# Design review: a minibinder against N-acetylglutamate synthase

The target is N-acetylglutamate synthase from Cupriavidus, and the sequence used may be only one domain of it.

Target sequence: MIRTLKIRAAGPADVQAISKVLHKCGLPSGGVEPSVRLYHVAVLGDNVIGCACGEQFDETVVVHTVAVLQDYRDQQVATHLVGALLMRARANGCTKATLLTAEHPSFFARYGFTLTSVDVIPKQVKLTRKFQRRFGARTHCMCRRLD

Starting binder, 81 residues: MIMSRKELEDALAGIADSFARYRKEAARKSPEERRRLAREFVRSYEARLEALRSRRLRPENRELLEEFAANMDEAMRNAGI

Folding the sequences together gives this model.
């Protein structure tokens, strides 16, 4: 019987649980594909209560999402999820992590991210509809070294 | 000669960078300066897009170009330009 918080890499069996967490957090919940992107889950007992999503482009990982169910916030779950995601990315050869955030630069600053220019964002991300719709004056690019 | 995928992606990323820089700079300017910056960006974008459209491209890369253009046009409309 699992009685403590466990952070682990997610696989295909976790897709519905991740989608449920995202939905409960008011985030887009379709398109969860652990075969395409890096997912980690926070599990308490048999329940997934948080997730983190990243995508690797060459030596850069882009952090797309960190989501934790409201009842479990302020318990360092997000810290552990981000840490696990970045450790996996570094093990895969990434030397840098990047992200875009609209409202939470201080949150990511706690994990060693610093404000930077759009130049650090992988070009594949810049080509997407999501990037073109999101990027603006209130959007911050942040970067952290992993080497 | 046929434009490579890499050359196309680099050119499109350059356009995306220009739009991103425009949006950040415009937010700190007066309405008149914002309109001037918008006209400058739009003029540059239209020229770059026309140059890319005139290149020889494999079909899958022409699809990428036109998808990018459609997405950029939508983003520009949402930004009021």
């Amino acid at each position: 019987m699992i009685r403590t918080l466990k952070i682990r890499a997610a696989g295909p069996a976790d897709v519905q649980a991740i989608s449920k967490v995202l939905h409960k957090c008011g985030l887009p919940s379709g398109g969860v594909e652990p075969s395409v992107r890096l997912y980690h889950v926070a599990v308490l007992g048999d329940n997934v209560i948080g997730c983190a999503c990243g995508e690797q482009f060459d030596e850069t990982v882009v952090v797309h999402t960190v989501a934790v169910l409201q009842d479990y916030r302020d318990q360092q779950v997000a810290t552990h999820l981000v840490g696990a995601l970045l450790m996996r990315a570094r093990a895969n050869g990434c030397t840098k992590a990047t992200l875009l955030t609209a409202e939470h630069p201080s949150f990511f600053a706690r994990y060693g991210f610093t404000l930077t220019s759009v130049d650090v964002i992988p070009k594949q991300v810049k080509l997407t509809r999501k990037f073109q719709r999101r990027f603006g004056a209130r959007t911050h690019c942040m970067c952290r070294r992993l080497d | 000669m046929i434009m490579s995928r890499k050359e196309l992606e680099d050119a499109l990323a350059g356009i995306a960078d220009s739009f991103a820089r425009y949006r950040k700079e415009a937010a700190r300017k007066s309405p008149e300066e914002r309109r001037r910056l918008a006209r400058e960006f739009v003029r540059s974008y239209e020229a770059r897009l026309e140059a890319l459209r005139s290149r020889r491209l494999r079909p899958e890369n022409r699809e990428l170009l036109e998808e990018f253009a459609a997405n950029m046009d939508e983003a520009m409309r949402n930004a009021g330009i």

No laboratory measurement stands behind anything below: the structures and the effects on binding are all computational predictions.

## Step 1: A16H

A16 sits in helix 1 of the binder. The change swaps a small, nonpolar alanine for histidine, which is larger, polar and aromatic. What A16 touches on the target is unknown, because the model doesn't settle on a way for the starting design to bind.

With A16H, the predicted association of this binder with the target seems to deteriorate. H16 has no dependable placement either, so there are no contacts to explain the drop. The starting design remains the parent.

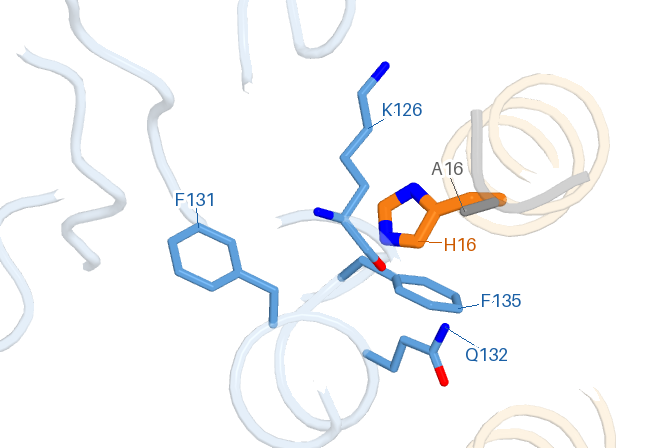
A16H in close-up, with the old side chain in gray, the new one in orange and target residues K126, F131, Q132 and F135 in blue. The close-ups each come from a single predicted structure, whose polar contacts are dashed; the text counts only contacts that most of the models share.

## Step 2: R23W

R23 is further along helix 1. The change replaces a long, positively charged side chain with tryptophan, a bulky, uncharged aromatic one. The parent still lacks a trustworthy bound arrangement, so the old contacts of R23 can't be listed.

Given R23W, the model would expect binding that is diminished. The variant doesn't yield a reliable arrangement, and the contacts are silent on the cause. The parent stays as it is.

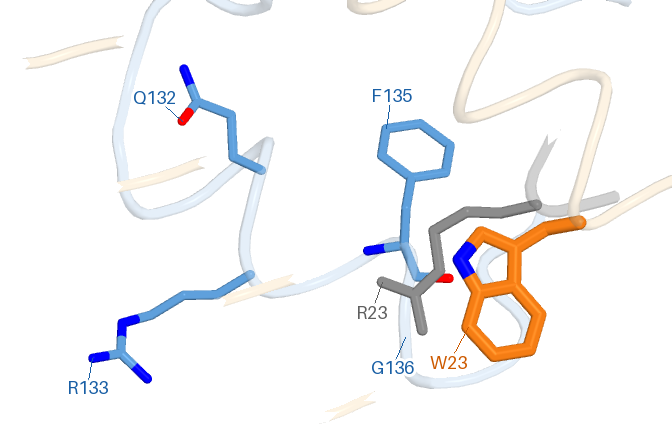
R23W in close-up, with target residues Q132, R133, F135 and G136.

## Step 3: R23K

The same position takes a different residue here. Lysine keeps the positive charge of arginine but has a slimmer end. The starting contacts of R23 are as uncertain as before.

All told, the R23K variant is predicted to bind the target far more strongly. The model now commits to a bound arrangement, in which the K23 side chain hydrogen-bonds to the backbone of the target's F135 and rests against that residue. A slimmer side chain that keeps its charge may suit this loop better than arginine or tryptophan, though this is an inference. R23K is carried forward, and the design containing it becomes the parent.

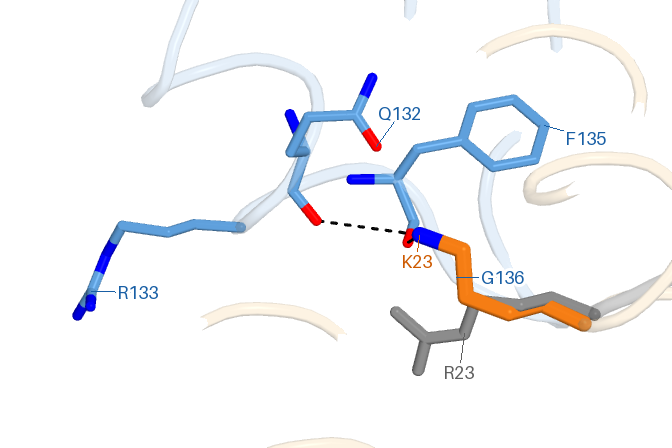
R23K in close-up, with target residues Q132, R133, F135 and G136.

## Step 4: A13L

A13 lies in helix 1, where it sits against K123 in a helix of the target. The change puts leucine in place of alanine, adding considerable nonpolar bulk.

In silico, A13L should lower affinity for the target by a wide margin. The bound arrangement is lost, so L13 can't be assigned any contacts. A likely reason is size: the space next to K123 may be too tight for the larger side chain. The parent keeps A13.

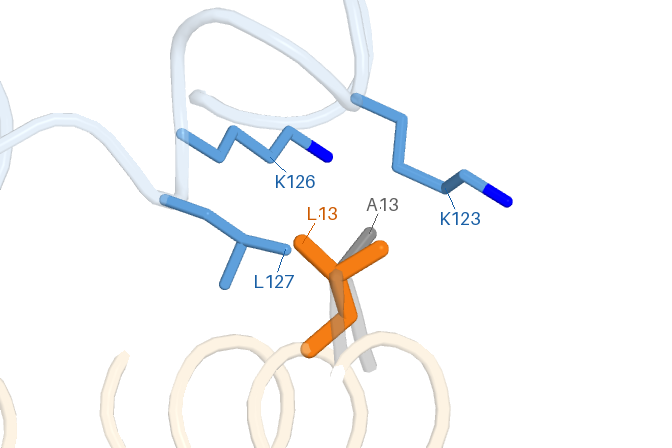
A13L in close-up, with target residues K123, K126 and L127.

## Step 5: K24D

K24, in helix 1, reaches a target loop. Its side chain hydrogen-bonds to the backbone of A137 and T139, and it also lies against F135 and A137. The change to aspartate shortens the side chain and turns its charge from positive to negative.

With K24D, the predicted association of this binder with the target seems to deteriorate severely. The model no longer finds a dependable arrangement, and the contacts with the loop can't be recovered. Aspartate is probably too short to reach what lysine reaches, and its charge is opposite. The parent keeps K24.

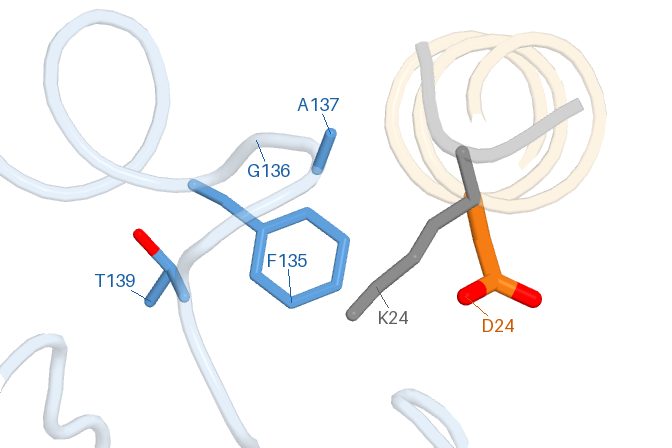
K24D in close-up, with target residues F135, G136, A137 and T139.

## Step 6: F68H

F68 belongs to helix 3 of the binder, and its ring sits against L127, a nonpolar residue on a target helix. Histidine is also aromatic, but its ring is smaller and more polar.

Given F68H, the model would expect binding that is greatly diminished. No reliable position emerges for H68. The more polar ring is probably a poorer partner for L127. The parent keeps F68.

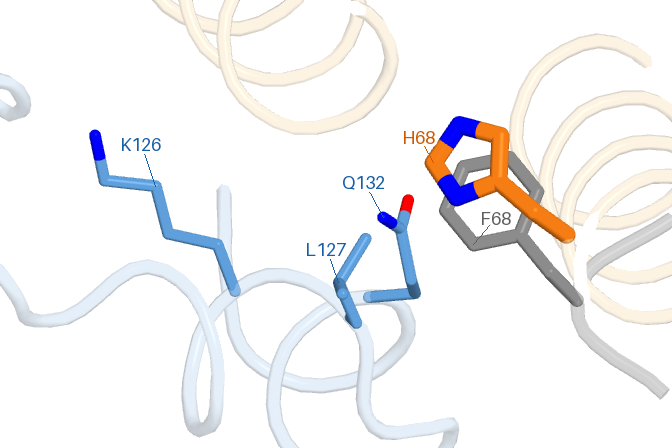
F68H in close-up, with target residues K126, L127 and Q132.

## Step 7: L12I

L12, in helix 1, also meets L127 of the target. Isoleucine has the same number of atoms as leucine and is similarly nonpolar, but its side chain branches closer to the backbone. This change therefore tests shape more than chemistry.

All told, the L12I variant is predicted to bind the target far more weakly. The bound arrangement dissolves, leaving no contacts to compare. Since size and polarity hardly change, the position of the branch is the plausible cause. The parent keeps L12.

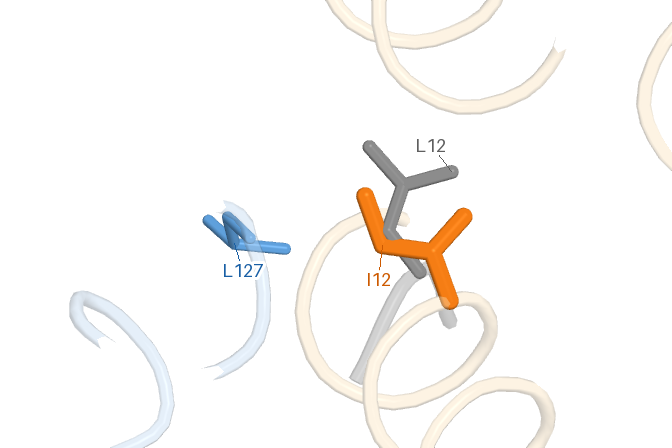
L12I in close-up, with target residue L127.

## Step 8: A75S

A75 is in helix 3, where it touches the target's Q132. Serine is only slightly larger than alanine, but it brings a polar hydroxyl group.

In silico, A75S should lower affinity for the target. Even so, the model shows a seemingly richer set of contacts: the S75 side chain hydrogen-bonds to the backbone of Q132, F68 now touches Q132, and the backbone of M72 forms a hydrogen bond with Q132 as well. These contacts don't explain the loss. The result is a reminder that an added hydrogen bond doesn't guarantee a better prediction. The parent keeps A75.

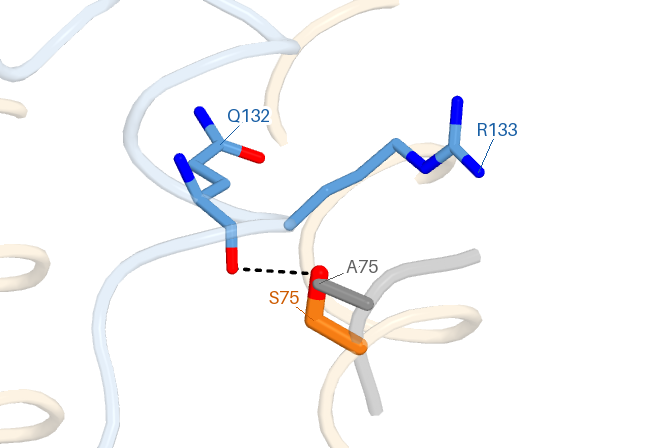
A75S in close-up, with target residues Q132 and R133.

## Step 9: A20I

A20, in helix 1, sits against two nonpolar target residues, V118 and F135. Isoleucine would add nonpolar bulk, branched right next to the backbone.

With A20I, the predicted association of this binder with the target seems to deteriorate severely. The model can't place I20 with any confidence. Nonpolar character should suit these neighbors, so the shape of isoleucine is the likelier problem. The parent keeps A20.

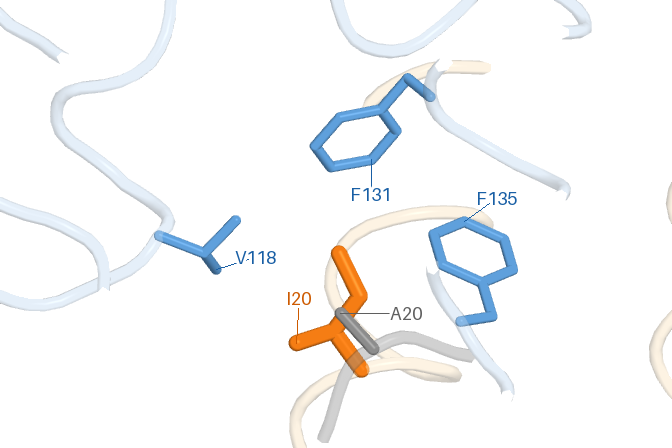
A20I in close-up, with target residues V118, F131 and F135.

## Step 10: R21Y

R21, in helix 1, forms a salt bridge with D119 of the target, pairing a positive charge with a negative one. Tyrosine is large and can take part in hydrogen bonds, but it normally carries no charge.

Given R21Y, the model would expect binding that is greatly diminished. The variant has no well-defined bound arrangement. Losing the positive charge that pairs with D119 is the simplest explanation. The parent keeps R21.

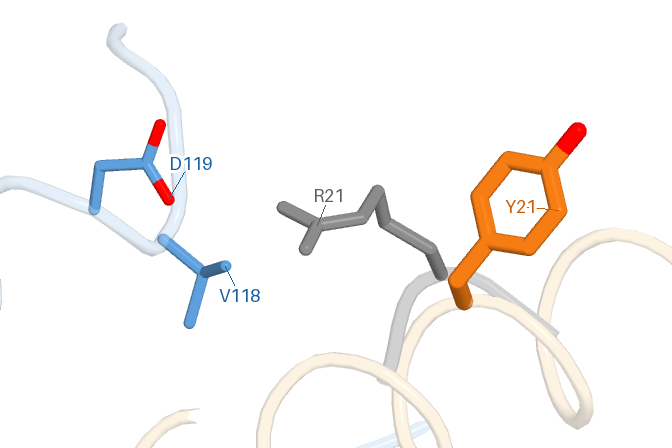
R21Y in close-up, with target residues V118 and D119.

## Step 11: R21E

The salt bridge between R21 and the target's D119 is at stake again. Glutamate reverses the charge, placing a negative side chain where the target is also negative.

All told, the R21E variant is predicted to bind the target far more weakly. Here the model does offer an arrangement, but E21 makes no lasting contact with the target, and K24 no longer rests against A137. Repulsion between like charges probably contributes. The parent keeps R21.

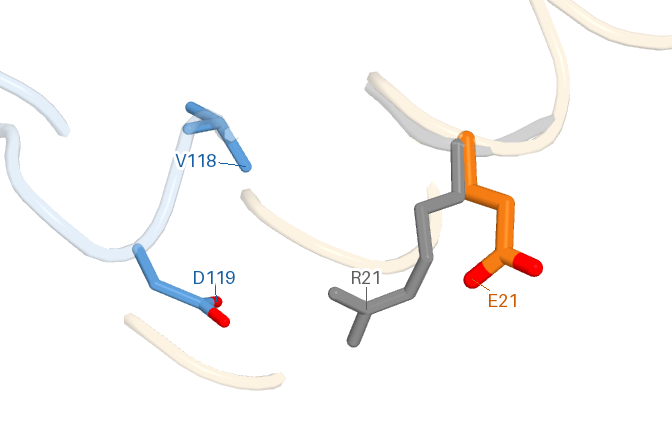
R21E in close-up, with target residues V118 and D119.

## Step 12: N71I

N71, in helix 3, lies against R129, a positively charged residue on a target helix. The change replaces the polar amide of asparagine with a nonpolar, branched side chain.

In silico, N71I should lower affinity for the target by a wide margin. No trustworthy arrangement remains from which to read contacts for I71. A nonpolar side chain is probably a poor neighbor for the charged R129. The parent keeps N71.

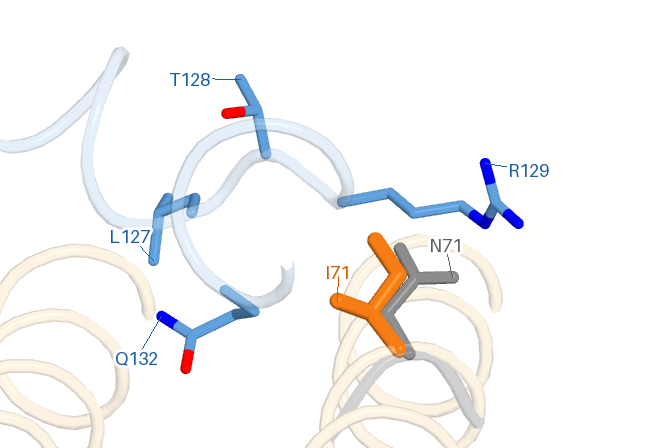
N71I in close-up, with the variant laid onto the earlier design's pose and target residues L127, T128, R129 and Q132 shown.

## Step 13: N78E

N78 lies near the end of helix 3 and makes only marginal contact with R133 of the target. Glutamate has a longer side chain than asparagine and adds a negative charge.

With N78E, the predicted association of this binder with the target seems to improve. E78 now forms a salt bridge with R133. The opposite charges offer a straightforward reason: a marginal contact becomes an ionic one. N78E is carried forward, so the parent now has both R23K and N78E.

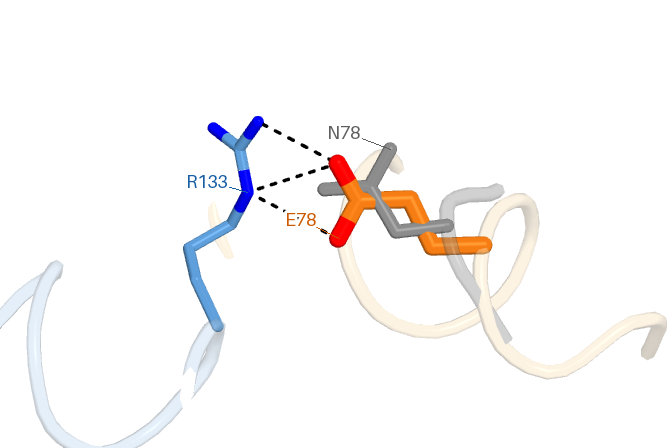
N78E in close-up, with target residue R133.

## Step 14: A20F

This change returns to A20, which still sits against V118 and F135 of the target. Phenylalanine is much larger than alanine, and its bulk is a flat aromatic ring.

Given A20F, the model would expect binding that is improved. F20 keeps both earlier neighbors and also meets L100, F131, T139 and C141. Nearby, A13 gains contact with K126, A16 with F131 and K23 with G136, while K23 and K24 both move off F135. The likely gain is the broad nonpolar contact made by the ring. Isoleucine failed here in an earlier parent, without N78E, so bulk alone isn't a safe guide. A20F is carried forward, joining R23K and N78E in the parent.

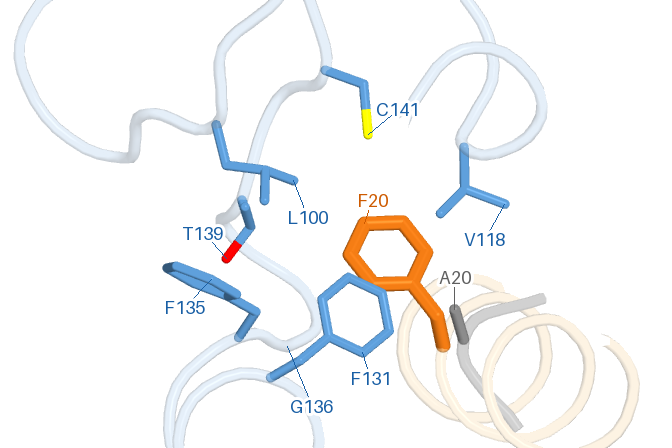
A20F in close-up, with target residues L100, V118, F131, F135, G136, T139 and C141.

## Step 15: L12S

L12 still presses against the target's L127. Serine is smaller than leucine and polar, so this change removes most of the nonpolar surface at the position.

All told, the L12S variant is predicted to bind the target far more weakly. The model gives no dependable arrangement for S12. The loss of nonpolar contact with L127 is the probable reason. The parent keeps L12.

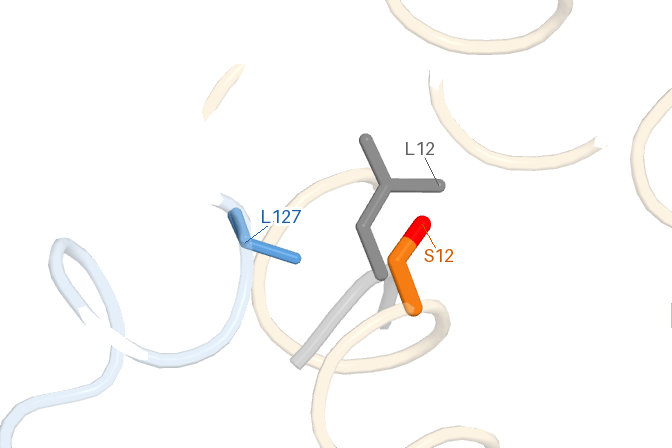
L12S in close-up, with target residue L127.

## Step 16: F68Y

In the current parent, F68 touches both L127 and Q132 of the target. Tyrosine keeps the six-membered aromatic ring and adds a hydroxyl group.

In silico, F68Y should not alter affinity for the target. Y68 stays against L127 and Q132, and the binder's backbone at this position gains a hydrogen bond to Q132, while A13 loses its contact with K126. Keeping the aromatic ring probably preserves what matters here. With no clear gain, the change isn't adopted, and the parent keeps F68.

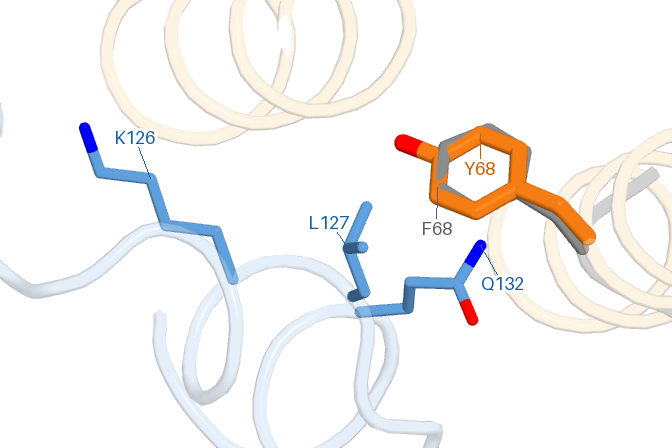
F68Y in close-up, with target residues K126, L127 and Q132.

## Step 17: N71L

N71 continues to lie against R129 of the target. Leucine is close to asparagine in size and outline but is nonpolar, which makes this mainly a test of polarity.

With N71L, the predicted association of this binder with the target seems to deteriorate severely. The bound arrangement is again lost. With size nearly constant, the missing polar group is the likely cause. The parent keeps N71.

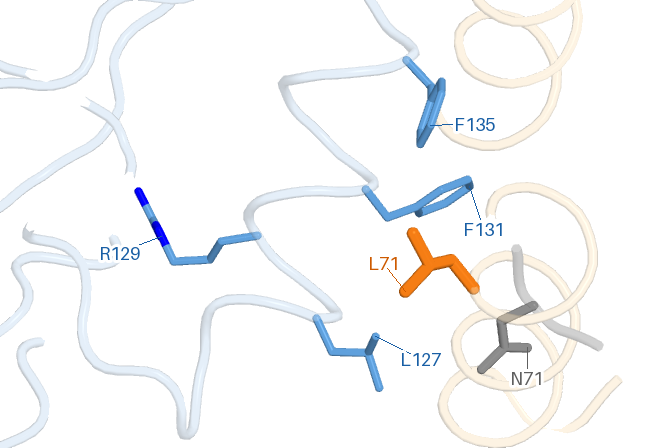
N71L in close-up, with target residues L127, R129, F131 and F135.

## Step 18: K24I

K24 still hydrogen-bonds through its side chain to the backbone of A137 and T139, and rests against A137. Isoleucine is shorter and carries neither charge nor hydrogen-bonding groups.

Given K24I, the model would expect binding that is diminished. I24 only grazes G136 and A137, and its hydrogen bonds to the loop are gone. Elsewhere, D17 loses contact with V118, and F20 with L100. The loss of lysine's polar reach is the likely reason. The parent keeps K24.

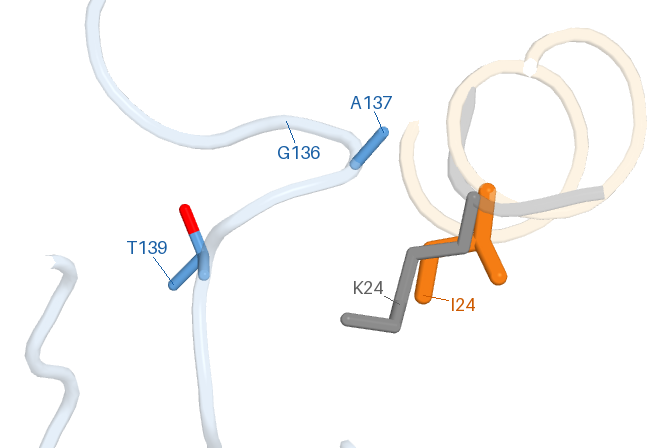
K24I in close-up, with target residues G136, A137 and T139.

## The design that results

The best design overall is the starting binder with A20F/R23K/N78E. It is predicted to bind far more strongly than the start, and the model is confident in its interface.

Final binder: MIMSRKELEDALAGIADSFFRYKKEAARKSPEERRRLAREFVRSYEARLEALRSRRLRPENRELLEEFAANMDEAMREAGI

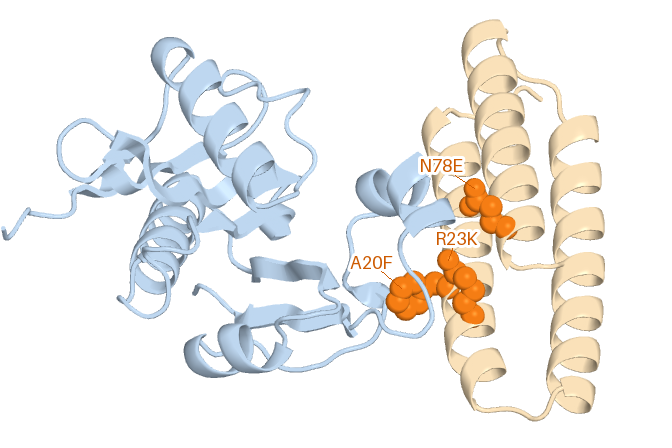
The whole final complex, with the target in pale blue, the binder in pale orange and the side chains that differ from the start as orange spheres.

## What this target wants from a binder

The predictions favor a two-helix grip, with helices 1 and 3 of the binder carrying the interface. At its center, the target's V118, L127, F131 and F135 call for nonpolar side chains of the right shape. Position 12 wants leucine, since both isoleucine and serine fail there. Position 68 wants a six-membered aromatic ring: phenylalanine and tyrosine are predicted to be equivalent, while histidine is much worse. Position 20 favors phenylalanine over alanine, whereas isoleucine does badly, though it was tried in a different parent.

Around that center, charges should be matched. A positive residue at position 21 suits the target's D119, and both a neutral and a negative replacement are costly. A negative residue at position 78 suits R133. In the final model, E9 and D10 pair with K123, D17 with K126 and E74 with R133. No change tests these four, but they are sensible to preserve.

The target loop from F135 to T139 favors lysine at positions 23 and 24, where the side chains can hydrogen-bond to the target's backbone. At position 23, even arginine is predicted to be much worse, for reasons the contacts don't settle.

Small or polar residues matter too. Alanine is the better choice at 13 and 75, and asparagine at 71, beside R129, should not give way to a nonpolar residue. Alanine also looks preferable at 16, although histidine was tried there only before the model had a settled arrangement. The main things to avoid are extra bulk at position 13, branching next to the backbone at 12 and 20, and the loss or reversal of a paired charge.